Interviewer: A phenylalanine on a helix of our target, a DUF5678 domain-containing protein from a Candidatus Bathyarchaeota archaeon, sits among aromatic rings of the starting antibody Fv.

Target: MQSEYLAMFDDHEQNWAWFKKNYQQLLKKFNREYVAIYQRKVVDHDKDLSHLAKRVRANYPSNRVLVEYVTSEKIVLVL

Starting Fv: VH: EVKLVESGGGLVQPGGSLKLSCATSGFSFNNTFLYWVRQNSEKRLEWVAFIEVLWGDTFYADIVKGRFTISRDNAKNTLYLQMSRLKSEDTAMYYCTRLVRVFNPDSPIHNALEDWGQGTLVTVSA VL: DIQMTQTTSSLSASLGDRVTISCRASQDFKNRVNWYQQKPDGTVKLLIFYASSLQSGVPSRFSGSGSGTDYSLTISNLEQEDIATYFCQQFVHGIVTFGGGTKLEIL

This is the structural model for those sequences.
Amino acid sequence: MQSEYLAMFDDHEQNWAWFKKNYQQLLKKFNREYVAIYQRKVVDHDKDLSHLAKRVRANYPSNRVLVEYVTSEKIVLVL
Amino acid sequence: EVKLVESGGGLVQPGGSLKLSCATSGFSFNNTFLYWVRQNSEKRLEWVAFIEVLWGDTFYADIVKGRFTISRDNAKNTLYLQMSRLKSEDTAMYYCTRLVRVFNPDSPIHNALEDWGQGTLVTVSA
Amino acid sequence: DIQMTQTTSSLSASLGDRVTISCRASQDFKNRVNWYQQKPDGTVKLLIFYASSLQSGVPSRFSGSGSGTDYSLTISNLEQEDIATYFCQQFVHGIVTFGGGTKLEIL
């Protein structure tokens, strides 16, 4: 329950807020892809989650990386 | 539609073992956390274990550490709780829940247990 | 350690009433408090998150307030469907801690 948990969840909150704020830009670039967000920046992306996750695990502290799927279809379903 | 369906509960003697399952559908495993939360006969709710699904990192409440193992099978979209060395105080309704990021544009993103299964009952009795 | 206290374990009220359910946190974690409704059949639903934000699909007669260590859930204009047990919950560092619950009965 130590500071490590705090840092992990703080990073996720910051990356998620950044993702939501930049959603339209991300949609234009990465539609139908997964994006990996580290320290409020897209650091990798892929259409295949397994390939993306493998690279992220190799290059970043993975529990500090937010991975989200970007799709215009979410916008349609909200109508 | 998000669905979480628990199974595997039952009656077991102290010292016994039991494996719970939670079949899931209707959501992506991207950056989600799945929890086991239990409710005892006094209606107290307490977390038991959680897993960060994408990376596989697991976390346990002190009272179950070393006795319970949370795991998942991504091919089956299923969460598990392997329980060993069961005690009478482990008697509870066990819920599978999903931590969902809830959004309010005027406040920080806050995490909440939005999706809950119906529970599966575990009774540990001599 | 983290504790959430709901000193009132049960509460009775009439249809149309306004009721307030209280919750005290052992530490101030900056409004990281959620409220849940558990129906008699065991079904659990999120009502309020981040102390005062209303979850989508929850009637506006539910509201949350408070700061620091003191938090409240208010239900105005009680309806029959509000028969339930209400739990406050604090989320800190992945750890979820629930209050003991307040059972609401309608006379």
């Amino acid at each position: 329950m130590q500071s490590e948990y705090l840092a992990m969840f703080d990073d996720h909150e910051q990356n998620w807020a950044w993702f939501k704020k930049n959603y339209q830009q991300l949609l234009k670039k990465f539609n139908r892809e997964y994006v990996a967000i580290y320290q409020r920046k897209v650091v990798d992306h892929d259409k295949d989650l397994s390939h993306l996750a493998k690279r992220v695990r190799a290059n970043y502290p993975s529990n500090r990386v937010l991975v989200e799927y970007v799709t215009s279809e979410k916008i349609v379903l909200v109508l | 539609e998000v669905k979480l369906v628990e199974s595997g509960g039952g009656l077991v003697q102290p010292g016994g073992s039991l494996k719970l399952s939670c079949a899931t559908s209707g959501f992506s495993f991207n950056n989600t956390f799945l929890y086991w939360v239990r409710q005892n006969s006094e209606k107290r709710l307490e977390w038991v274990a959680f897993i960060e699904v994408l990376w596989g990192d697991t976390f346990y409440a002190d009272i179950v550490k070393g006795r319970f193992t949370i795991s998942r099978d991504n091919a089956k979209n299923t969460l598990y709780l392997q329980m060993s060395r069961l005690k009478s105080e482990d008697t509870a309704m066990y819920y599978c829940t999903r931590l969902v990021r809830v959004f309010n544009p005027d406040s920080p993103i806050h995490n909440a247990l939005e999706d809950w299964g119906q529970g599966t009952l575990v009774t540990v009795s001599a | 350690d983290i504790q959430m206290t709901q000193t009132t374990s049960s509460l009775s009220a009439s249809l149309g009433d306004r009721v307030t359910i209280s919750c005290r946190a052992s530490q101030d974690f900056k409004n990281r408090v959620n409220w849940y409704q558990q129906k008699p059949d065991g079904t659990v639903k999120l009502l309020i998150f981040y102390a005062s934000s209303l979850q989508s699909g929850v009637p506006s007669r539910f509201s949350g307030s408070g700061s620091g260590t003191d938090y409240s859930l208010t239900i105005s204009n009680l309806e029959q469907e509000d028969i339930a047990t209400y739990f406050c919950q604090q989320f800190v560092h992945g750890i979820v801690t629930f209050g003991g619950g307040t059972k609401l009965e309608i006379l």

How do they meet?

Designer: Every structure and binding effect here is computed, and none is an experimental measurement. HC and LC mark the binder's heavy and light chains, numbered sequentially along each; unprefixed residues are the target's. That phenylalanine, F9, lies against HC F33, HC F50 and LC F91. HC L54 and HC W55 cover a patch around V67, while CDR-H3 reaches H12, W16 and K20.

Interviewer: What happens with HC W55->L + LC R32->N?

Designer: Predicted binding is essentially unchanged, so the starting design remains the incumbent. In CDR-H2, leucine keeps A53, V56 and S62 but gives up R57, V67 and a hydrogen bond to the S62 backbone. The CDR-L1 replacement loses only glancing contact with D10 and E13. The binder shifts, and a new hydrogen bond from HC D57 to S62 may compensate.

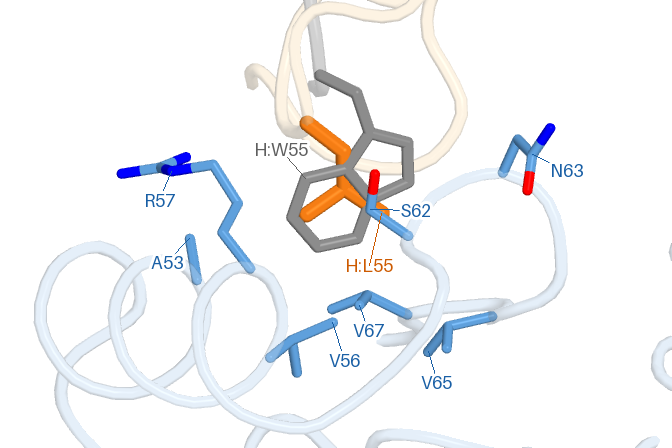
HC W55->L near A53, V56, S62 and V67, with the old side chain gray, the new one orange and target residues blue. Throughout, dashed lines are the polar contacts of just the one model drawn; the description keeps to bonds found in a majority of the models.

Interviewer: And HC N111->R, in CDR-H3?

Designer: This candidate is predicted to bind far more tightly and becomes the incumbent. Asparagine only grazes F9 and E13, whereas arginine rests against the ring and forms a salt bridge with the acid, so its length and charge probably both count. HC R101 trades its H12 hydrogen bond for a bridge to E13, and hydrogen bonds appear from HC N30 to the V67 backbone and from HC D57 to N63.

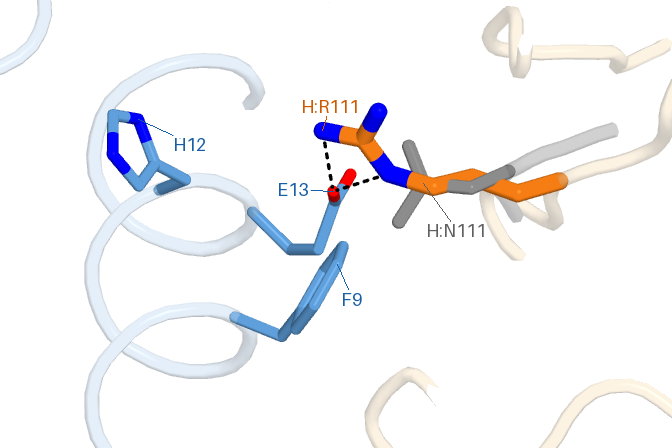
HC N111->R beside F9, H12 and E13.

Interviewer: What about LC G94->L, in CDR-L3?

Designer: It is expected to hurt. Glycine just brushes F9; with leucine, the backbone hydrogen-bonds to Y5, but the binder moves and HC F33 loses M8 and F9. The loop may need glycine's small size or flexibility.

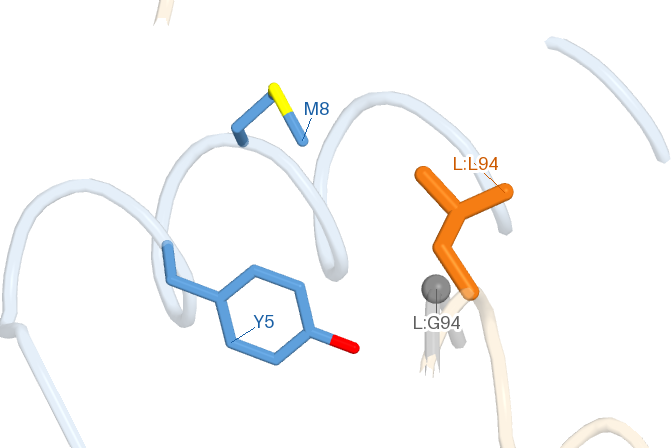
LC G94->L near Y5 and M8, with the old binder superimposed on the new pose.

Interviewer: How does HC L54->E fare?

Designer: Predicted binding is sharply reduced. This CDR-H2 leucine nestles against L49 and V67, where a carboxylate would probably shed water without finding a partner. The candidate cannot be placed reliably, so its contacts are unknown.

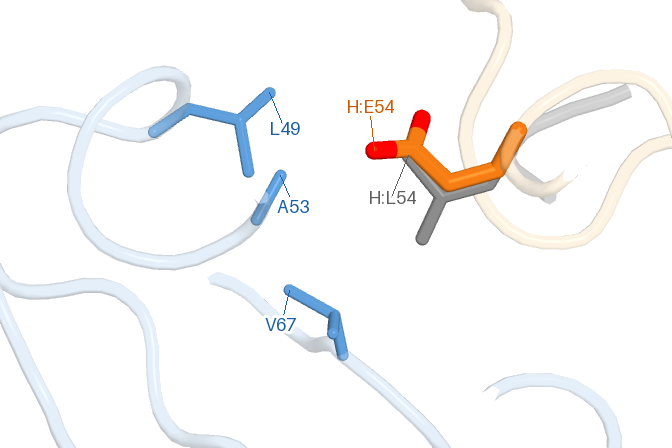
HC L54->E with L49, A53 and V67.

Interviewer: What comes of HC Y35->G + HC F103->M?

Designer: The pair is predicted to bind more weakly. Glycine removes a faint CDR-H1 contact with F9. In CDR-H3, methionine keeps phenylalanine's contact with W16 and adds L77 and V78, but the pose changes, separating HC F33 from M8, and HC W55 and HC D57 from N63. Either replacement could be responsible.

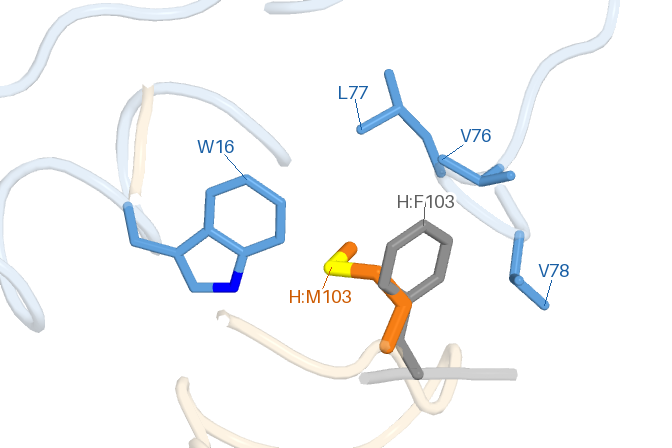
HC F103->M near W16, L77 and V78, with the old binder overlaid on the new pose.

Interviewer: And LC H93->N + LC V96->P, both in CDR-L3?

Designer: Predicted binding is reduced. Asparagine leans on Y5 where histidine meets L6, and neither valine nor proline holds the target. LC F91 loses F9, and HC R101 its bridge to E13. Proline might reshape the loop, but its effect is not isolated.

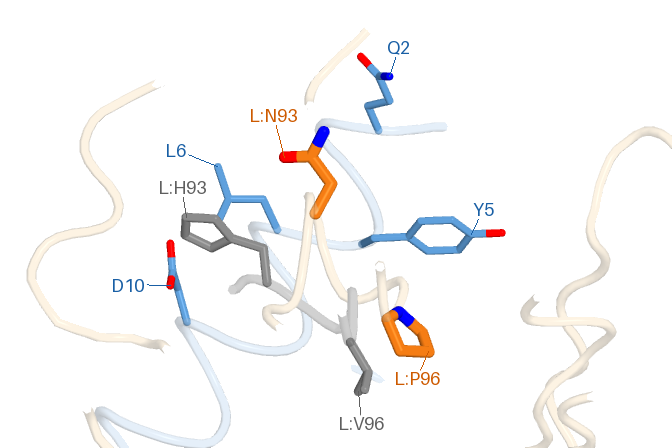
LC H93->N + LC V96->P with Y5, L6 and D10.

Interviewer: What does HC R111->K do?

Designer: It is expected to hurt. Lysine keeps the charge but holds neither F9 nor E13, the binder shifts, and HC R101 also lets go of E13. Arginine's flat, hydrogen-bonding guanidinium group seems to supply something that charge alone cannot.

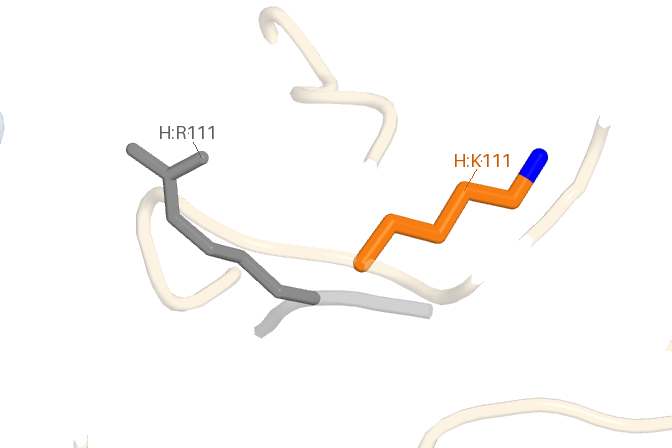
HC R111->K, with the old binder superimposed on the new pose and no target residue near enough to draw.

Interviewer: How about HC I109->F, in the same loop?

Designer: Weaker binding is predicted. Isoleucine sits against W16, while phenylalanine lies on E13 and A17. HC R101 and HC R111 lose their salt bridges to E13, suggesting that the ring crowds the acid they share.

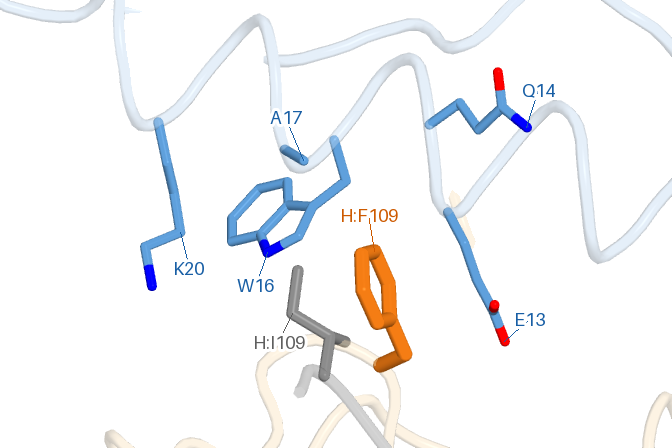
HC I109->F beside E13, W16 and A17.

Interviewer: And HC N31->L, in CDR-H1?

Designer: Predicted binding is improved, making this the incumbent. Asparagine's hydrogen bond to E68 gives way to leucine packing against Y34 and V67. HC N30 swaps its V67 hydrogen bond for contact with L49, HC E52 gains a hydrogen bond to H12, and contacts with N63 go. Covering nonpolar surface plausibly outweighs polar bonds that water can replace.

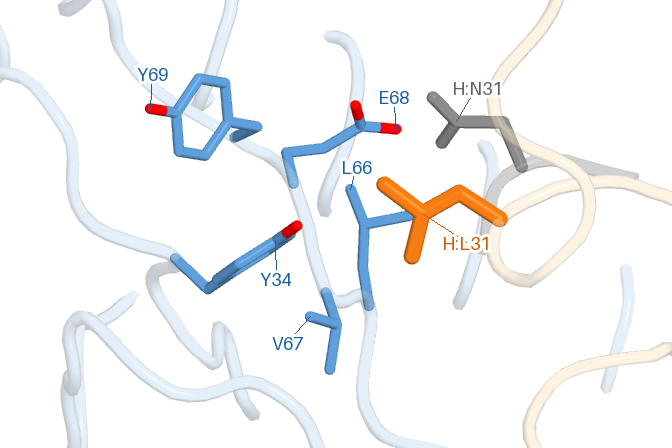
HC N31->L with Y34, V67 and E68.

Interviewer: What follows from HC R101->A?

Designer: The candidate is predicted to bind much more weakly. This CDR-H3 arginine bridges to E13 and E68 while touching W16. Alanine retains only W16, and HC R111 loses E13 too, so the arginines appear to work as a network.

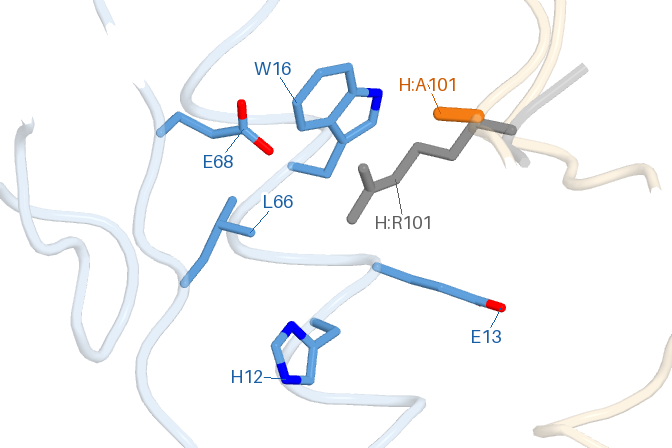
HC R101->A among E13, W16 and E68.

Interviewer: What about HC W55->G?

Designer: It is expected to hurt badly. Tryptophan fills the space among A53, V56, R57, S62 and V67 and hydrogen-bonds to the backbone of S62 and V65. Glycine makes no lasting contact, and HC L54 loses L49. Since leucine is tolerated in the earlier pair, nonpolar bulk may matter more than the ring itself.

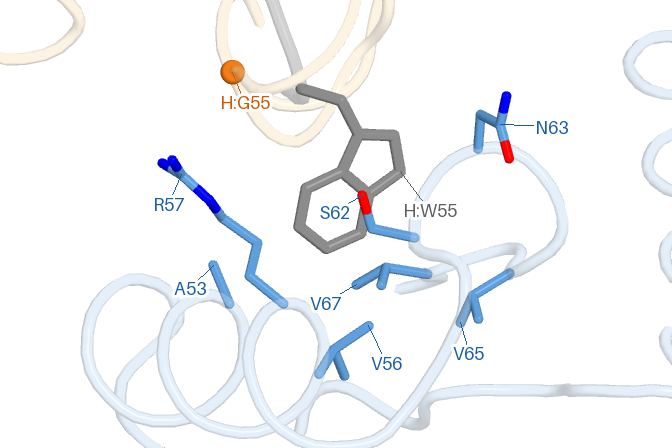
HC W55->G near A53, V56, R57, S62 and V67.

Interviewer: And LC F91->Y, in CDR-L3?

Designer: Predicted binding drops. Phenylalanine sits against F9, but tyrosine hardly reaches it, and HC F33 loses M8. The added hydroxyl may fit poorly in this nonpolar cluster.

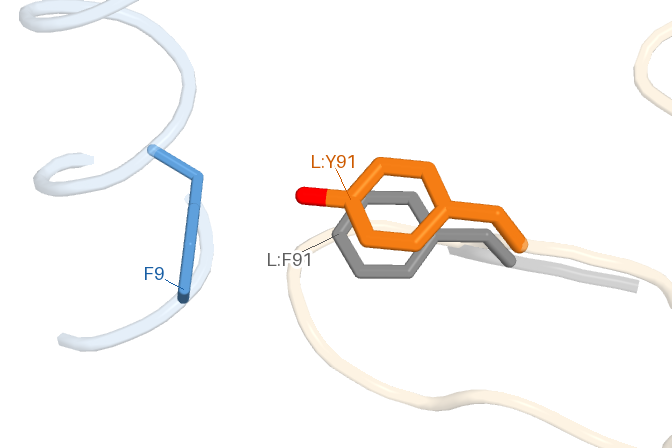
LC F91->Y beside F9.

Interviewer: How does HC L31->Y + HC L54->Y fare?

Designer: Far weaker binding is predicted. The leucines share V67, with Y34 and L49 alongside, and the tyrosine candidate has no dependable pose. The larger rings may not fit, though neither can be blamed individually.

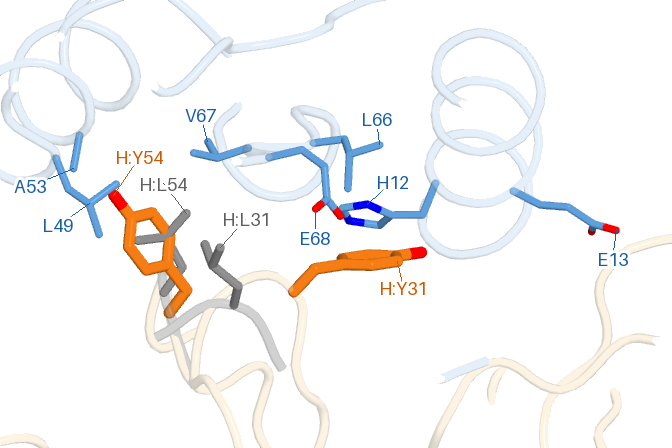
HC L31->Y + HC L54->Y with L49, A53, V67 and E68.

Interviewer: What does HC E52->M do, in CDR-H2?

Designer: Predicted binding is about the same, and the incumbent keeps its glutamate. Methionine exchanges the H12 hydrogen bond for packing against M8, H12 and N63. HC W55 and HC D57 regain N63 while HC F33 loses M8, so the changes seem to cancel.

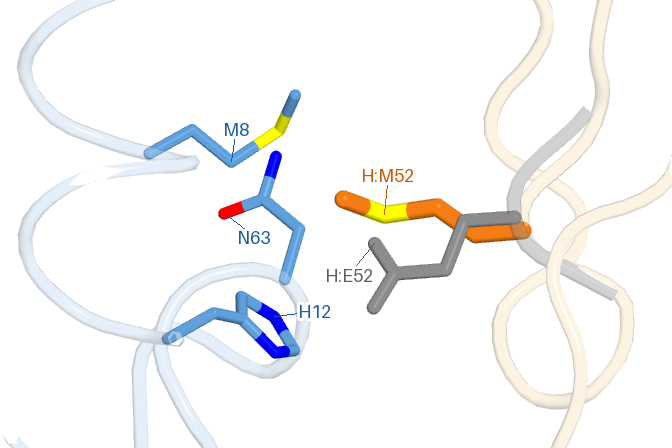
HC E52->M among M8, H12 and N63.

Interviewer: And HC N30->G + LC G94->A?

Designer: Together they are expected to hurt. In CDR-H1, glycine keeps just a trace of asparagine's L49 contact; in CDR-L3, alanine loses the light touch on F9. The binder repositions, gaining a salt bridge from HC D57 to R57 but pulling HC F33 and HC F50 off F9. That resembles LC G94->L, although either replacement may contribute here.

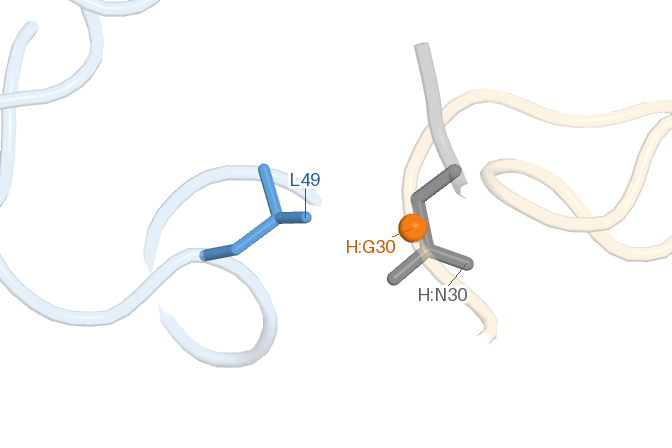
HC N30->G beside L49.

Interviewer: What happens with HC W55->E + HC F59->I?

Designer: Predicted binding is greatly reduced, and no trustworthy pose emerges. Glutamate probably suits the surface around A53, V56 and V67 poorly, while the other CDR-H2 replacement removes the ring lying on Y5 and M8. Their effects cannot be separated.

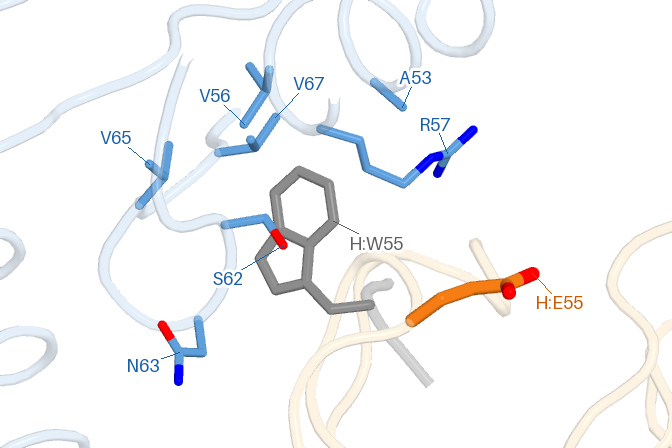
HC W55->E near A53, V56, R57 and V67.

Interviewer: How about HC F103->E + LC H93->G?

Designer: This pair is expected to help and becomes the incumbent. The CDR-H3 phenylalanine by now only skims K20, whereas glutamate lies against that lysine, forms a salt bridge with it and hydrogen-bonds to W16. In CDR-L3, glycine trades histidine's L6 packing for faint contact with Y5, L6 and F9. The charge pair is a plausible explanation, but no candidate isolates it.

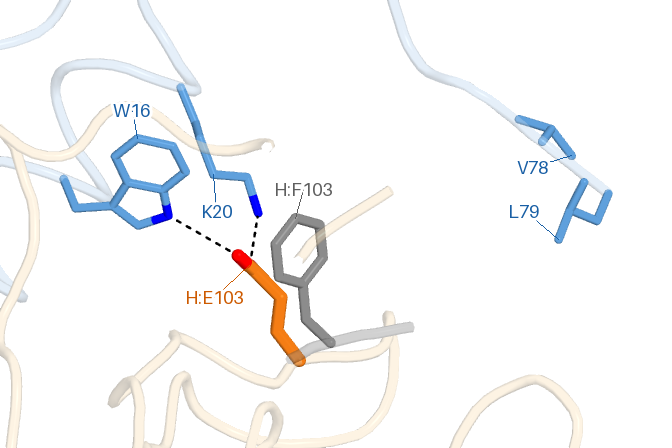
HC F103->E with W16 and K20.

Interviewer: Which design is best overall?

Designer: The one carrying HC N31->L + HC F103->E + HC N111->R + LC H93->G. It is predicted to bind far more tightly than the start, with a confidently modelled interface.

Final Fv: VH: EVKLVESGGGLVQPGGSLKLSCATSGFSFNLTFLYWVRQNSEKRLEWVAFIEVLWGDTFYADIVKGRFTISRDNAKNTLYLQMSRLKSEDTAMYYCTRLVRVENPDSPIHRALEDWGQGTLVTVSA VL: DIQMTQTTSSLSASLGDRVTISCRASQDFKNRVNWYQQKPDGTVKLLIFYASSLQSGVPSRFSGSGSGTDYSLTISNLEQEDIATYFCQQFVGGIVTFGGGTKLEIL

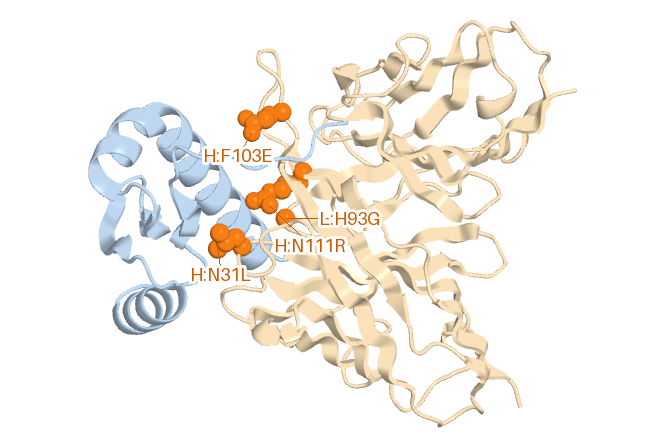
The whole final complex, with the target pale blue, the binder pale orange and side chains that differ from the start as orange spheres.

Interviewer: So what does this target want from a binder?

Designer: The predictions favor matching each part of the site with its own chemistry. Around L49 and V67, they favor leucines at HC 31 and HC 54 and a bulky nonpolar residue at HC 55. Around Y5, M8 and F9, the best design keeps phenylalanines at HC 33, HC 50, HC 59 and LC 91, with glycine at LC 94 apparently preserving their fit. E13 and E68 call for arginine at HC 101, joined on E13 by arginine at HC 111. Glutamate at HC 103 complements K20, at least alongside glycine at LC 93, while HC 52 accepts glutamate or methionine.

They argue against putting acids or paired tyrosines on the V67 patch, stripping the side chain from HC 55, enlarging HC 109 or LC 94, and assuming that similar residues are interchangeable: lysine at HC 111 and tyrosine at LC 91 each reduce predicted binding.